# Fitting a minibinder to an oily patch on a polyketide cyclase/dehydrase

How do you cover a greasy surface without stranding the charges around it? That is the problem posed by this site on a polyketide cyclase/dehydrase from *Moritella viscosa*, where exposed hydrocarbon and aromatic side chains lie beside lysines, an arginine and a glutamate. The binder is a 69-residue miniprotein. All the structures and binding changes described here come from computation, and none from experiment.

Target sequence, possibly one domain of the full protein: MMEIKTEINIGASVKDVWKVFTDLNGHAEWNPFLTEINGSLNVGKAVDITVKLEGRKPEIAKVILKELKHEKEAVFLMNKWPLIKGRHYFRLESTSDNETKFIHGEVFTGLIPFFAGAKLYPLFHSAFESMNLALKNRIE

Starting binder: MKTPILTIERDGDDIKITFGKDGTKEDYKLLKKIFSELYDDEFNPEKLNDKGYTLEQIIDLFALIMRLN

A model of the two together, with the target as the first chain:
């Protein structure tokens, strides 16, 4: 098991952060990590996400929206068992009327994260931080 | 009694890996390299052969994957 957990403070309300985050088509305009998102936010339904990591070609991942808690949390499951499974989560915590803590993490399990996690961790951690900063810059 | 280099089992939403007595540091390094390269090559076995893995190593890997499904 390998977990990546990042966070960033955004000078905006949870409502404003959630609106930008859940505008799936808008990710193509600002998101350096999830460069295209095709689908709808319906729990149990698939979403196709184009994932861009440093030094790699963009790759389309099919994920399932597992949880959607309005203005609080979204969870996506990528499943390529037994090679890799990812539970990708986004949480919003209001720290004041105009400040949000955006929490962005993922739990990876399977053969690839077990044997090659030391290779994967810096790639995904850097990509998560780049997305977090881009979201902050998009909103602020 | 034959001692496997490692055993791999499904453990809920994760895997459980146990190394046998005869498992070496070099065996572990080889597995790290194989799974790192599988990730790099988008799970393409043809590219593993181009990198000098033997056909037996590739067949054993895919048999393992099939067993864990």
């Amino acid at each position: 098991m390998m977990e990546i957990k990042t966070e960033i403070n955004i000078g905006a309300s949870v409502k404003d952060v959630w609106k930008v985050f859940t505008d799936l088509n808008g990710h193509a305009e600002w998101n350096p990590f999830l460069t295209e998102i095709n689908g709808s936010l319906n729990v149990g339904k698939a979403v196709d996400i184009t994932v861009k990591l440093e030094g790699r070609k963009p790759e389309i991942a099919k994920v399932i929206l597992k949880e959607l808690k309005h203005e609080k949390e979204a969870v996506f499951l990528m499943n390529k068992w037994p090679l890799i499974k990812g539970r990708h989560y986004f949480r919003l915590e209001s720290t004041s009327d105009n400040e949000t803590k955006f929490i962005h993490g993922e739990v990876f399990t399977g053969l690839i994260p077990f044997f090659a996690g030391a290779k994967l961790y810096p790639l995904f951690h850097s990509a998560f931080e780049s997305m977090n900063l881009a979201l902050k810059n998009r909103i602020e | 009694m034959k001692t496997p280099i490692l055993t791999i089992e499904r453990d809920g939403d994760d895997i459980k890996i146990t190394f046998g007595k005869d498992g070496t540091k070099e065996d572990y390094k080889l597995l790290k390299k194989i799974f790192s390269e599988l990730y790099d090559d988008e799970f393409n076995p043809e590219k593993l052969n181009d990198k000098g893995y033997t056909l037996e190593q590739i067949i054993d890997l895919f048999a393992l994957i099939m067993r864990l499904n």

The target's Leu111, Ile112, Phe114 and Phe115 form a helical ridge, next to a patch made of Trp81, Pro82 and Leu83. Its Arg56, Glu59, Lys85 and Lys119 border the site. Each step modifies the parent sequence, meaning the strongest predicted binder up to that point, and is compared with it.

## The faces against the hydrophobic ridge

The first step, K32F+I65M, gives a poorer predicted binder. In the parent, Lys32 on the binder's first helix lies against the target's Phe115, while Ile65 on the third helix meets the target's Pro82 and Leu83. Phenylalanine removes a charge, and methionine trades a branched side chain for a longer, more flexible one. The variant cannot be placed reliably on the target, so its contacts are unknown and neither substitution can be singled out.

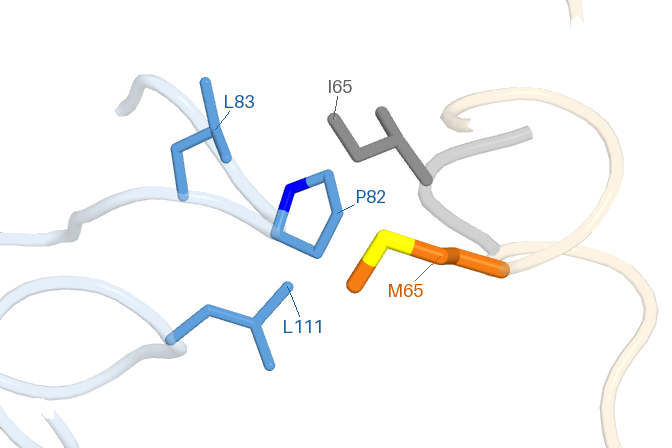
I65M near the target's Pro82, Leu83 and Leu111, with the variant overlaid on the parent's pose; old side chains are gray, new ones orange and target residues blue. The close-ups each come from a single predicted structure, whose polar contacts are dashed; the text goes by what most predictions agree on, which may be fewer bonds.

With F35W+F43R, predicted affinity is lower. The binder's Phe35 nestles among the target's Leu83, Leu111, Ile112 and Phe115, and its Phe43, on a loop, touches the target's Lys80, Leu83, Ile84 and Ile112. No dependable pose emerges for the variant. Tryptophan may be too bulky, or arginine may be unwelcome among oily groups and beside a lysine.

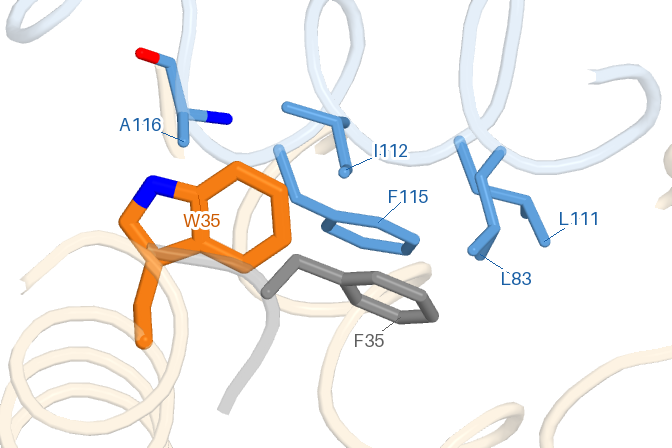
F35W overlaid on the parent's pose, with the target's Leu83, Leu111, Ile112 and Phe115.

I15F+K32Y is predicted to diminish binding. Ile15, on the binder's second strand, fits against the target's Trp81, Gly110, Leu111 and Phe114, and the binder's Lys32 flanks the target's Phe115. Aromatic rings might seem natural in such company, but they also need room. With the variant's placement uncertain, crowding is only a guess.

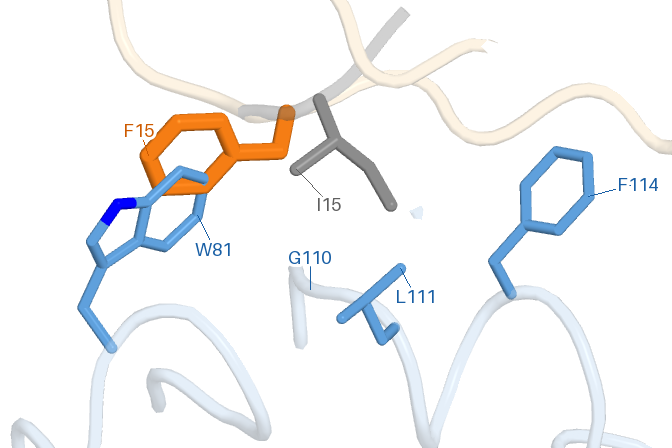
I15F overlaid on the parent's pose, beside the target's Trp81, Gly110, Leu111 and Phe114.

## The first helix and the loop beyond it

E37D makes a far better predicted binder and becomes the parent sequence. The substitution shortens an acidic side chain on the binder's first helix, and neither version keeps a steady contact with the target. Nearby, the binder's Tyr39 gains contact with the target's Leu123, while its Phe43 loses the target's Leu83. The helix may settle a little differently, but the contacts do not explain so large a gain.

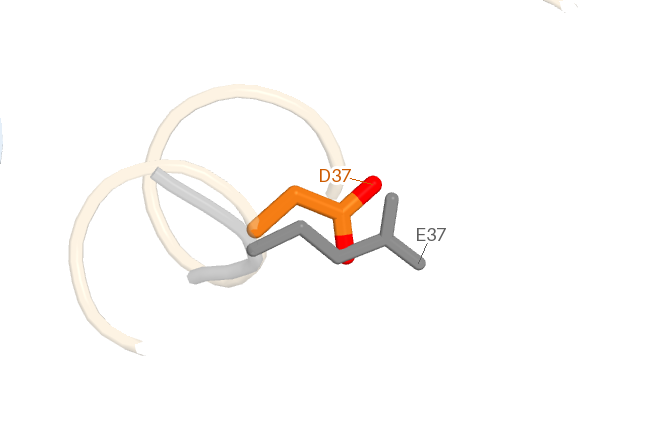
E37D on the binder, with no target residue close enough to draw.

Predicted affinity is much lower for E42L+L68E. In this parent, the binder's loop residue Glu42 forms a salt bridge with the target's Lys57, although it also sits near the like charge of the target's Glu59. Leucine would remove both the attraction and the repulsion. The binder's Leu68 rests against the target's Pro82 and Leu111, where a glutamate would probably pay for shedding its water. The variant has no trustworthy pose to show which matters more.

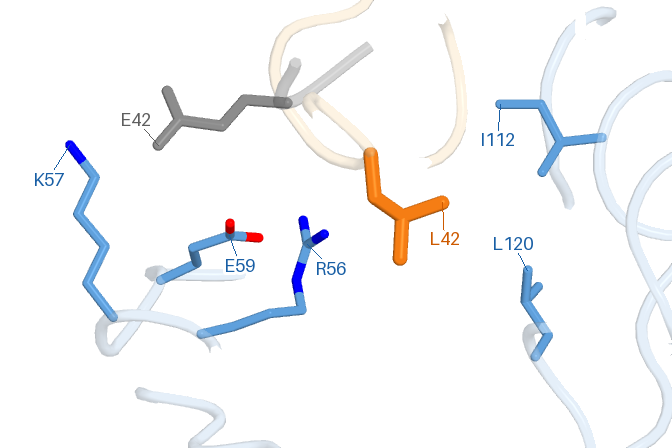
E42L overlaid on the parent's pose, near the target's Arg56, Lys57 and Glu59.

## The third helix

On its own, L68A is predicted to diminish binding sharply. Alanine still touches the target's Pro82 and Leu111, but the backbone hydrogen bond from this position to the target's Trp81 disappears. The binder's Leu64 also loses the target's Leu111, while its Asn69 picks up the target's Pro82. Since alanine has the same backbone groups as leucine, the missing bond suggests that the larger side chain holds the end of the helix in position.

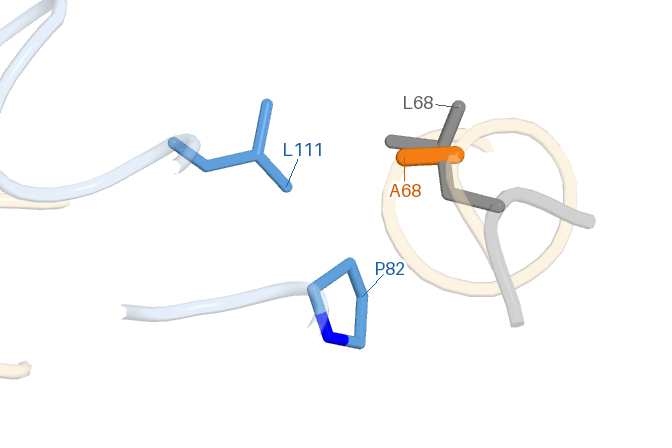
L68A next to the target's Pro82 and Leu111.

## The strand edge and the first helix

R10W+Y39L is a poorer predicted binder. On the binder's first strand, Trp10 keeps arginine's contact with the target's Trp81 and removes a positive charge near the target's Lys85. Leu39 retains tyrosine's backbone hydrogen bond to the target's Arg56 and its contacts with Ile112, Lys119 and Leu120, but no longer lies against Arg56 or Leu123.

Meanwhile, the binder's Asp13 and Asp14 let go of the target's Thr109, and Asp14 loses a hydrogen bond to the backbone of the target's Met1. Disturbing this turn may outweigh any relief from repulsion, though either substitution could be responsible.

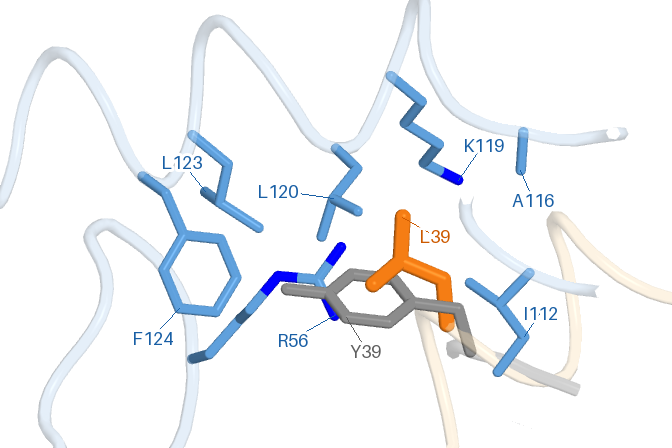
Y39L among the target's Arg56, Ile112, Lys119, Leu120 and Leu123.

For K32L+F35Y, predicted affinity drops steeply. Both original binder residues touch the target's Phe115, and Phe35 also meets its Leu111 and Ile112. Tyrosine adds a hydroxyl that may find no partner in these oily surroundings, although the variant's pose is too uncertain to check. Lys32 has been replaced only alongside other substitutions, so its own importance is unresolved.

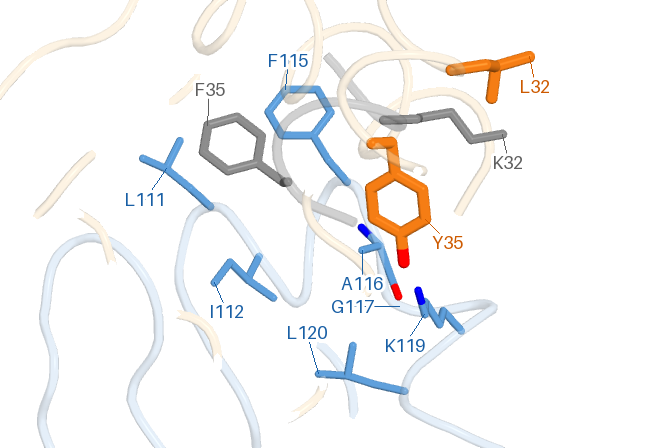
F35Y and K32L overlaid on the parent's pose, near the target's Leu111, Ile112, Phe115 and Lys119.

F35S+D40E yields a much poorer predicted binder. Serine takes away the ring that covers the target's Leu111, Ile112 and Phe115. Glutamate preserves the charge of the binder's Asp40, which forms a salt bridge with the target's Lys119, but extends its reach. Losing the ring seems the likelier cause, though the pairing and the lack of a reliable pose leave that open.

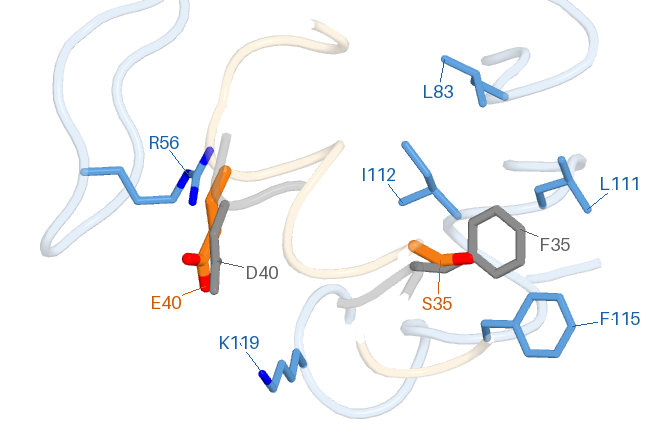
F35S and D40E with the target's Arg56, Leu111, Ile112, Phe115 and Lys119.

Y39V is predicted to boost binding, and it is carried forward with E37D. Valine keeps the backbone hydrogen bond to the target's Arg56 and still touches Lys119 and Leu120, while giving up tyrosine's packing against Arg56, Ile112 and Leu123.

Other binder residues gain contacts: Leu38 reaches the target's Ile112, Ser36 adds a backbone hydrogen bond to the target's Lys119, and Asp14 bonds to the backbone of the target's Gly110. A compact side chain may let the helix seat more snugly. The earlier leucine does not show whether any smaller residue would do, because it came with R10W.

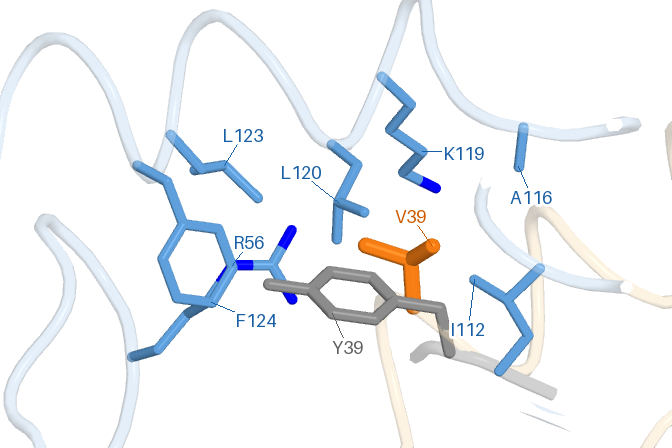
Y39V beside the target's Arg56, Ile112, Lys119, Leu120 and Leu123.

With F35V, predicted affinity is far lower. The binder's ring against the target's Leu111, Ile112 and Phe115 gives way to a small branched group, and the variant finds no convincing pose. Here position 35 is tested alone, and being hydrophobic is evidently not enough. Together with the tryptophan, tyrosine and serine variants, this suggests a spot that favors phenylalanine's size, flat shape and lack of polar groups.

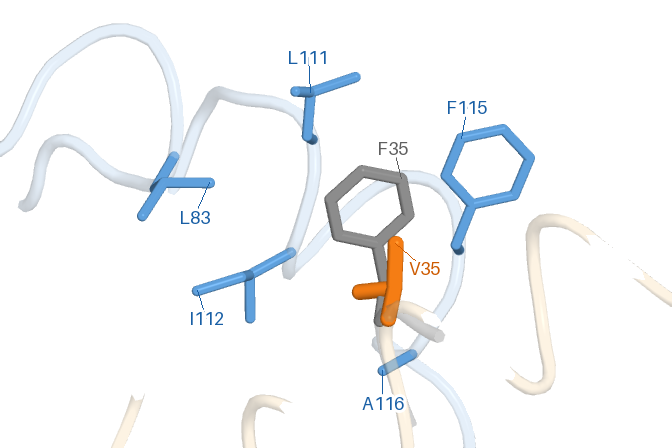
F35V facing the target's Leu83, Leu111, Ile112 and Phe115.

## The C-terminal end and the second strand

Made in the parent that carries Val39, L68A is a much poorer predicted binder. Alanine keeps only the target's Pro82, losing Leu111 and the backbone bond to Trp81. The binder's strands shift too: Ile8 moves from the target's Phe115 to Leu111, Leu6 takes up Phe115, and Asp13 and Asp14 lose hydrogen bonds to the target's Thr109 and Met1. The missing bulk seems to affect how the whole binder sits.

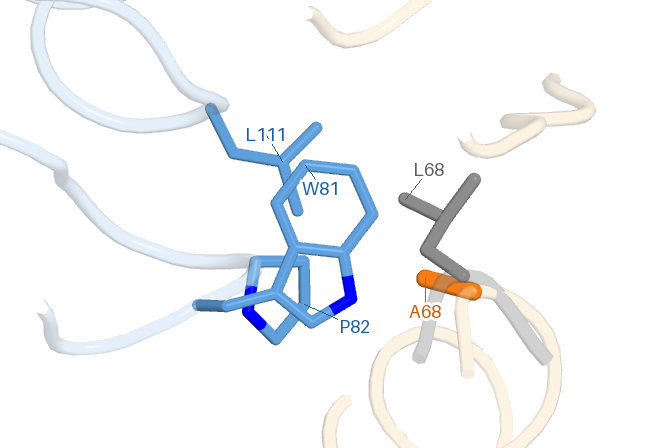
L68A with the target's Trp81, Pro82 and Leu111.

Predicted affinity is higher with F19Y+N69Q, and both substitutions join the parent sequence. Position 19, on the binder's second strand, has no lasting target contact as either phenylalanine or tyrosine. The binder's terminal residue only grazes the target's Trp81 and Pro82, whether it is asparagine or glutamine. These contacts do not account for the gain, and neither substitution can take the credit alone.

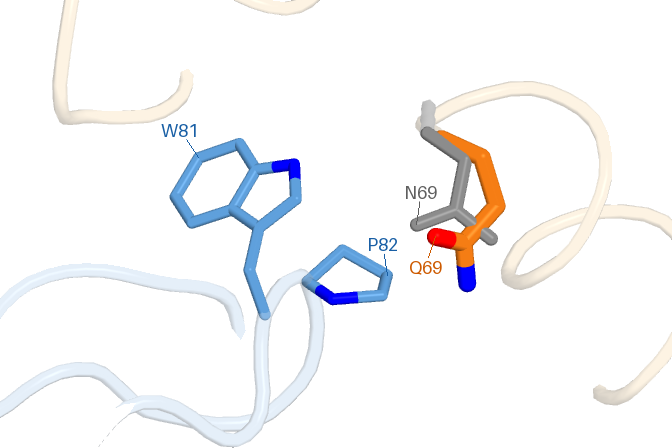
N69Q near the target's Trp81 and Pro82.

In this updated parent, L68A is predicted to diminish binding. Alanine again holds on to the target's Pro82 but loses Leu111 and the bond to Trp81. The binder's Ile8 leaves the target's Phe115, and its Asp13 and Asp14 lose their bonds to the target's Thr109 and Met1. New contacts, from the binder's Leu6, Asp13 and Ile17 to the target's Phe115, Lys85 and Leu111 respectively, apparently do not compensate. The penalty is milder than before, but it points the same way in each background.

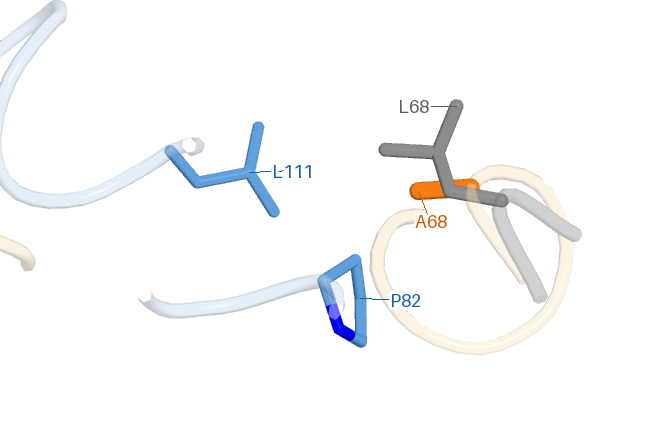
L68A beside the target's Pro82 and Leu111.

## Positions away from the target

L55E leaves predicted affinity about the same, and the parent is kept. Neither leucine nor glutamate at this position on the binder's third helix makes steady contact with the target. The binder's Val39 regains its backbone hydrogen bond to the target's Arg56, with no evident benefit. The charge is probably tolerated because it stays out of the interface.

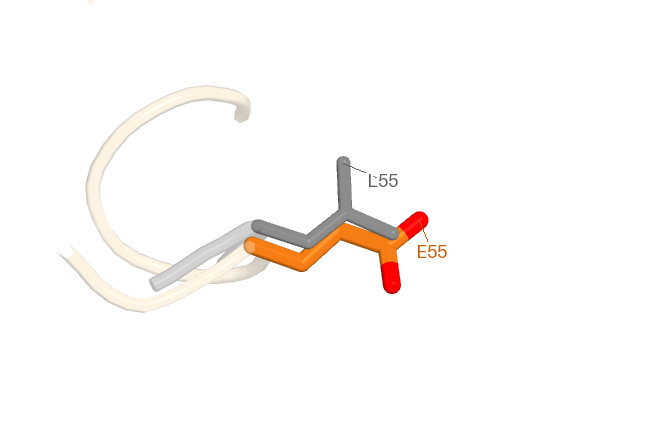
L55E, with no target residue near enough to show.

T3I+P4G gives a poorer predicted binder. Both positions lie in the binder's N-terminal loop, without persistent target contacts before or after, so the interface offers no explanation. Replacing rigid proline with flexible glycine could loosen the approach to the first strand, but that is conjecture.

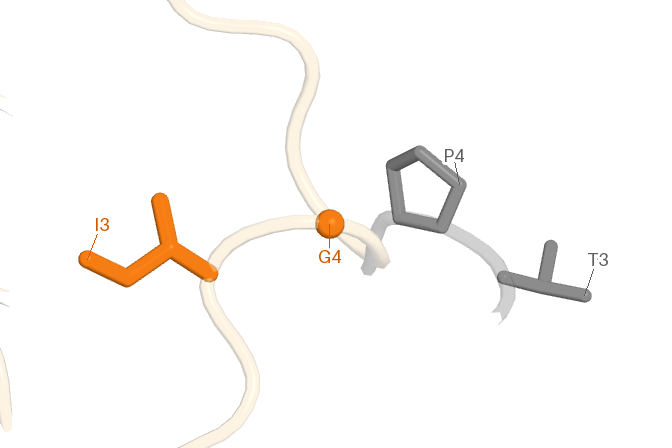
T3I and P4G, with the parent overlaid on the variant's pose and no target residue within drawing range.

## The assembled interface

The best design overall carries F19Y+E37D+Y39V+N69Q. It is a far better predicted binder than the starting sequence, and its interface is modelled with confidence.

Final binder: MKTPILTIERDGDDIKITYGKDGTKEDYKLLKKIFSDLVDDEFNPEKLNDKGYTLEQIIDLFALIMRLQ

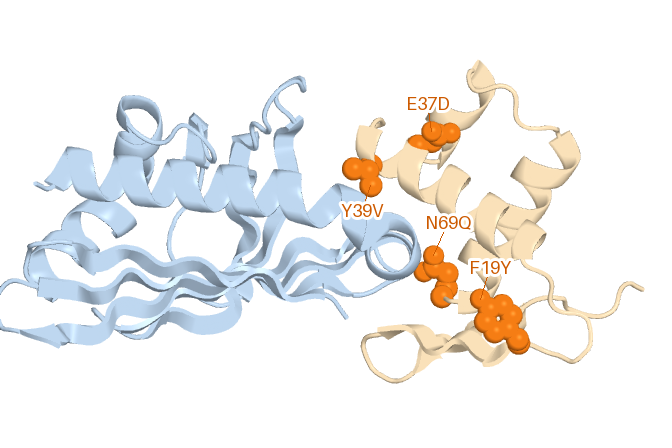
The whole final complex, with the target pale blue, the binder pale orange and side chains that differ from the start as orange spheres.

## What this target wants

The predictions favor a closely fitted hydrophobic center. The best-supported needs are phenylalanine at binder position 35, against the target's Leu111, Ile112 and Phe115, and leucine at 68, against its Pro82 and Leu111. Around them, the binder's Ile15 and Ile17 cover the target's Phe114, Phe43 meets its Ile84 and Ile112, and Ile65 meets its Pro82 and Leu83, although none of these was tested alone. At binder position 39, beside the target's Lys119 and Leu120, compact valine is preferred to tyrosine.

At the rim, the favored design uses acidic side chains: the binder's Asp13 pairs with the target's Lys85, its Asp40 pairs with the target's Arg56 and Lys119, and its Asp14 hydrogen-bonds to the target's backbone. Conservative changes outside the main contacts are worth keeping too, above all Asp37, and also Tyr19 with Gln69.

The predictions argue against shrinking the binder's Phe35 or Leu68. Less directly, since those substitutions came in pairs, they also argue against adding bulkier rings or polar groups to the oily center.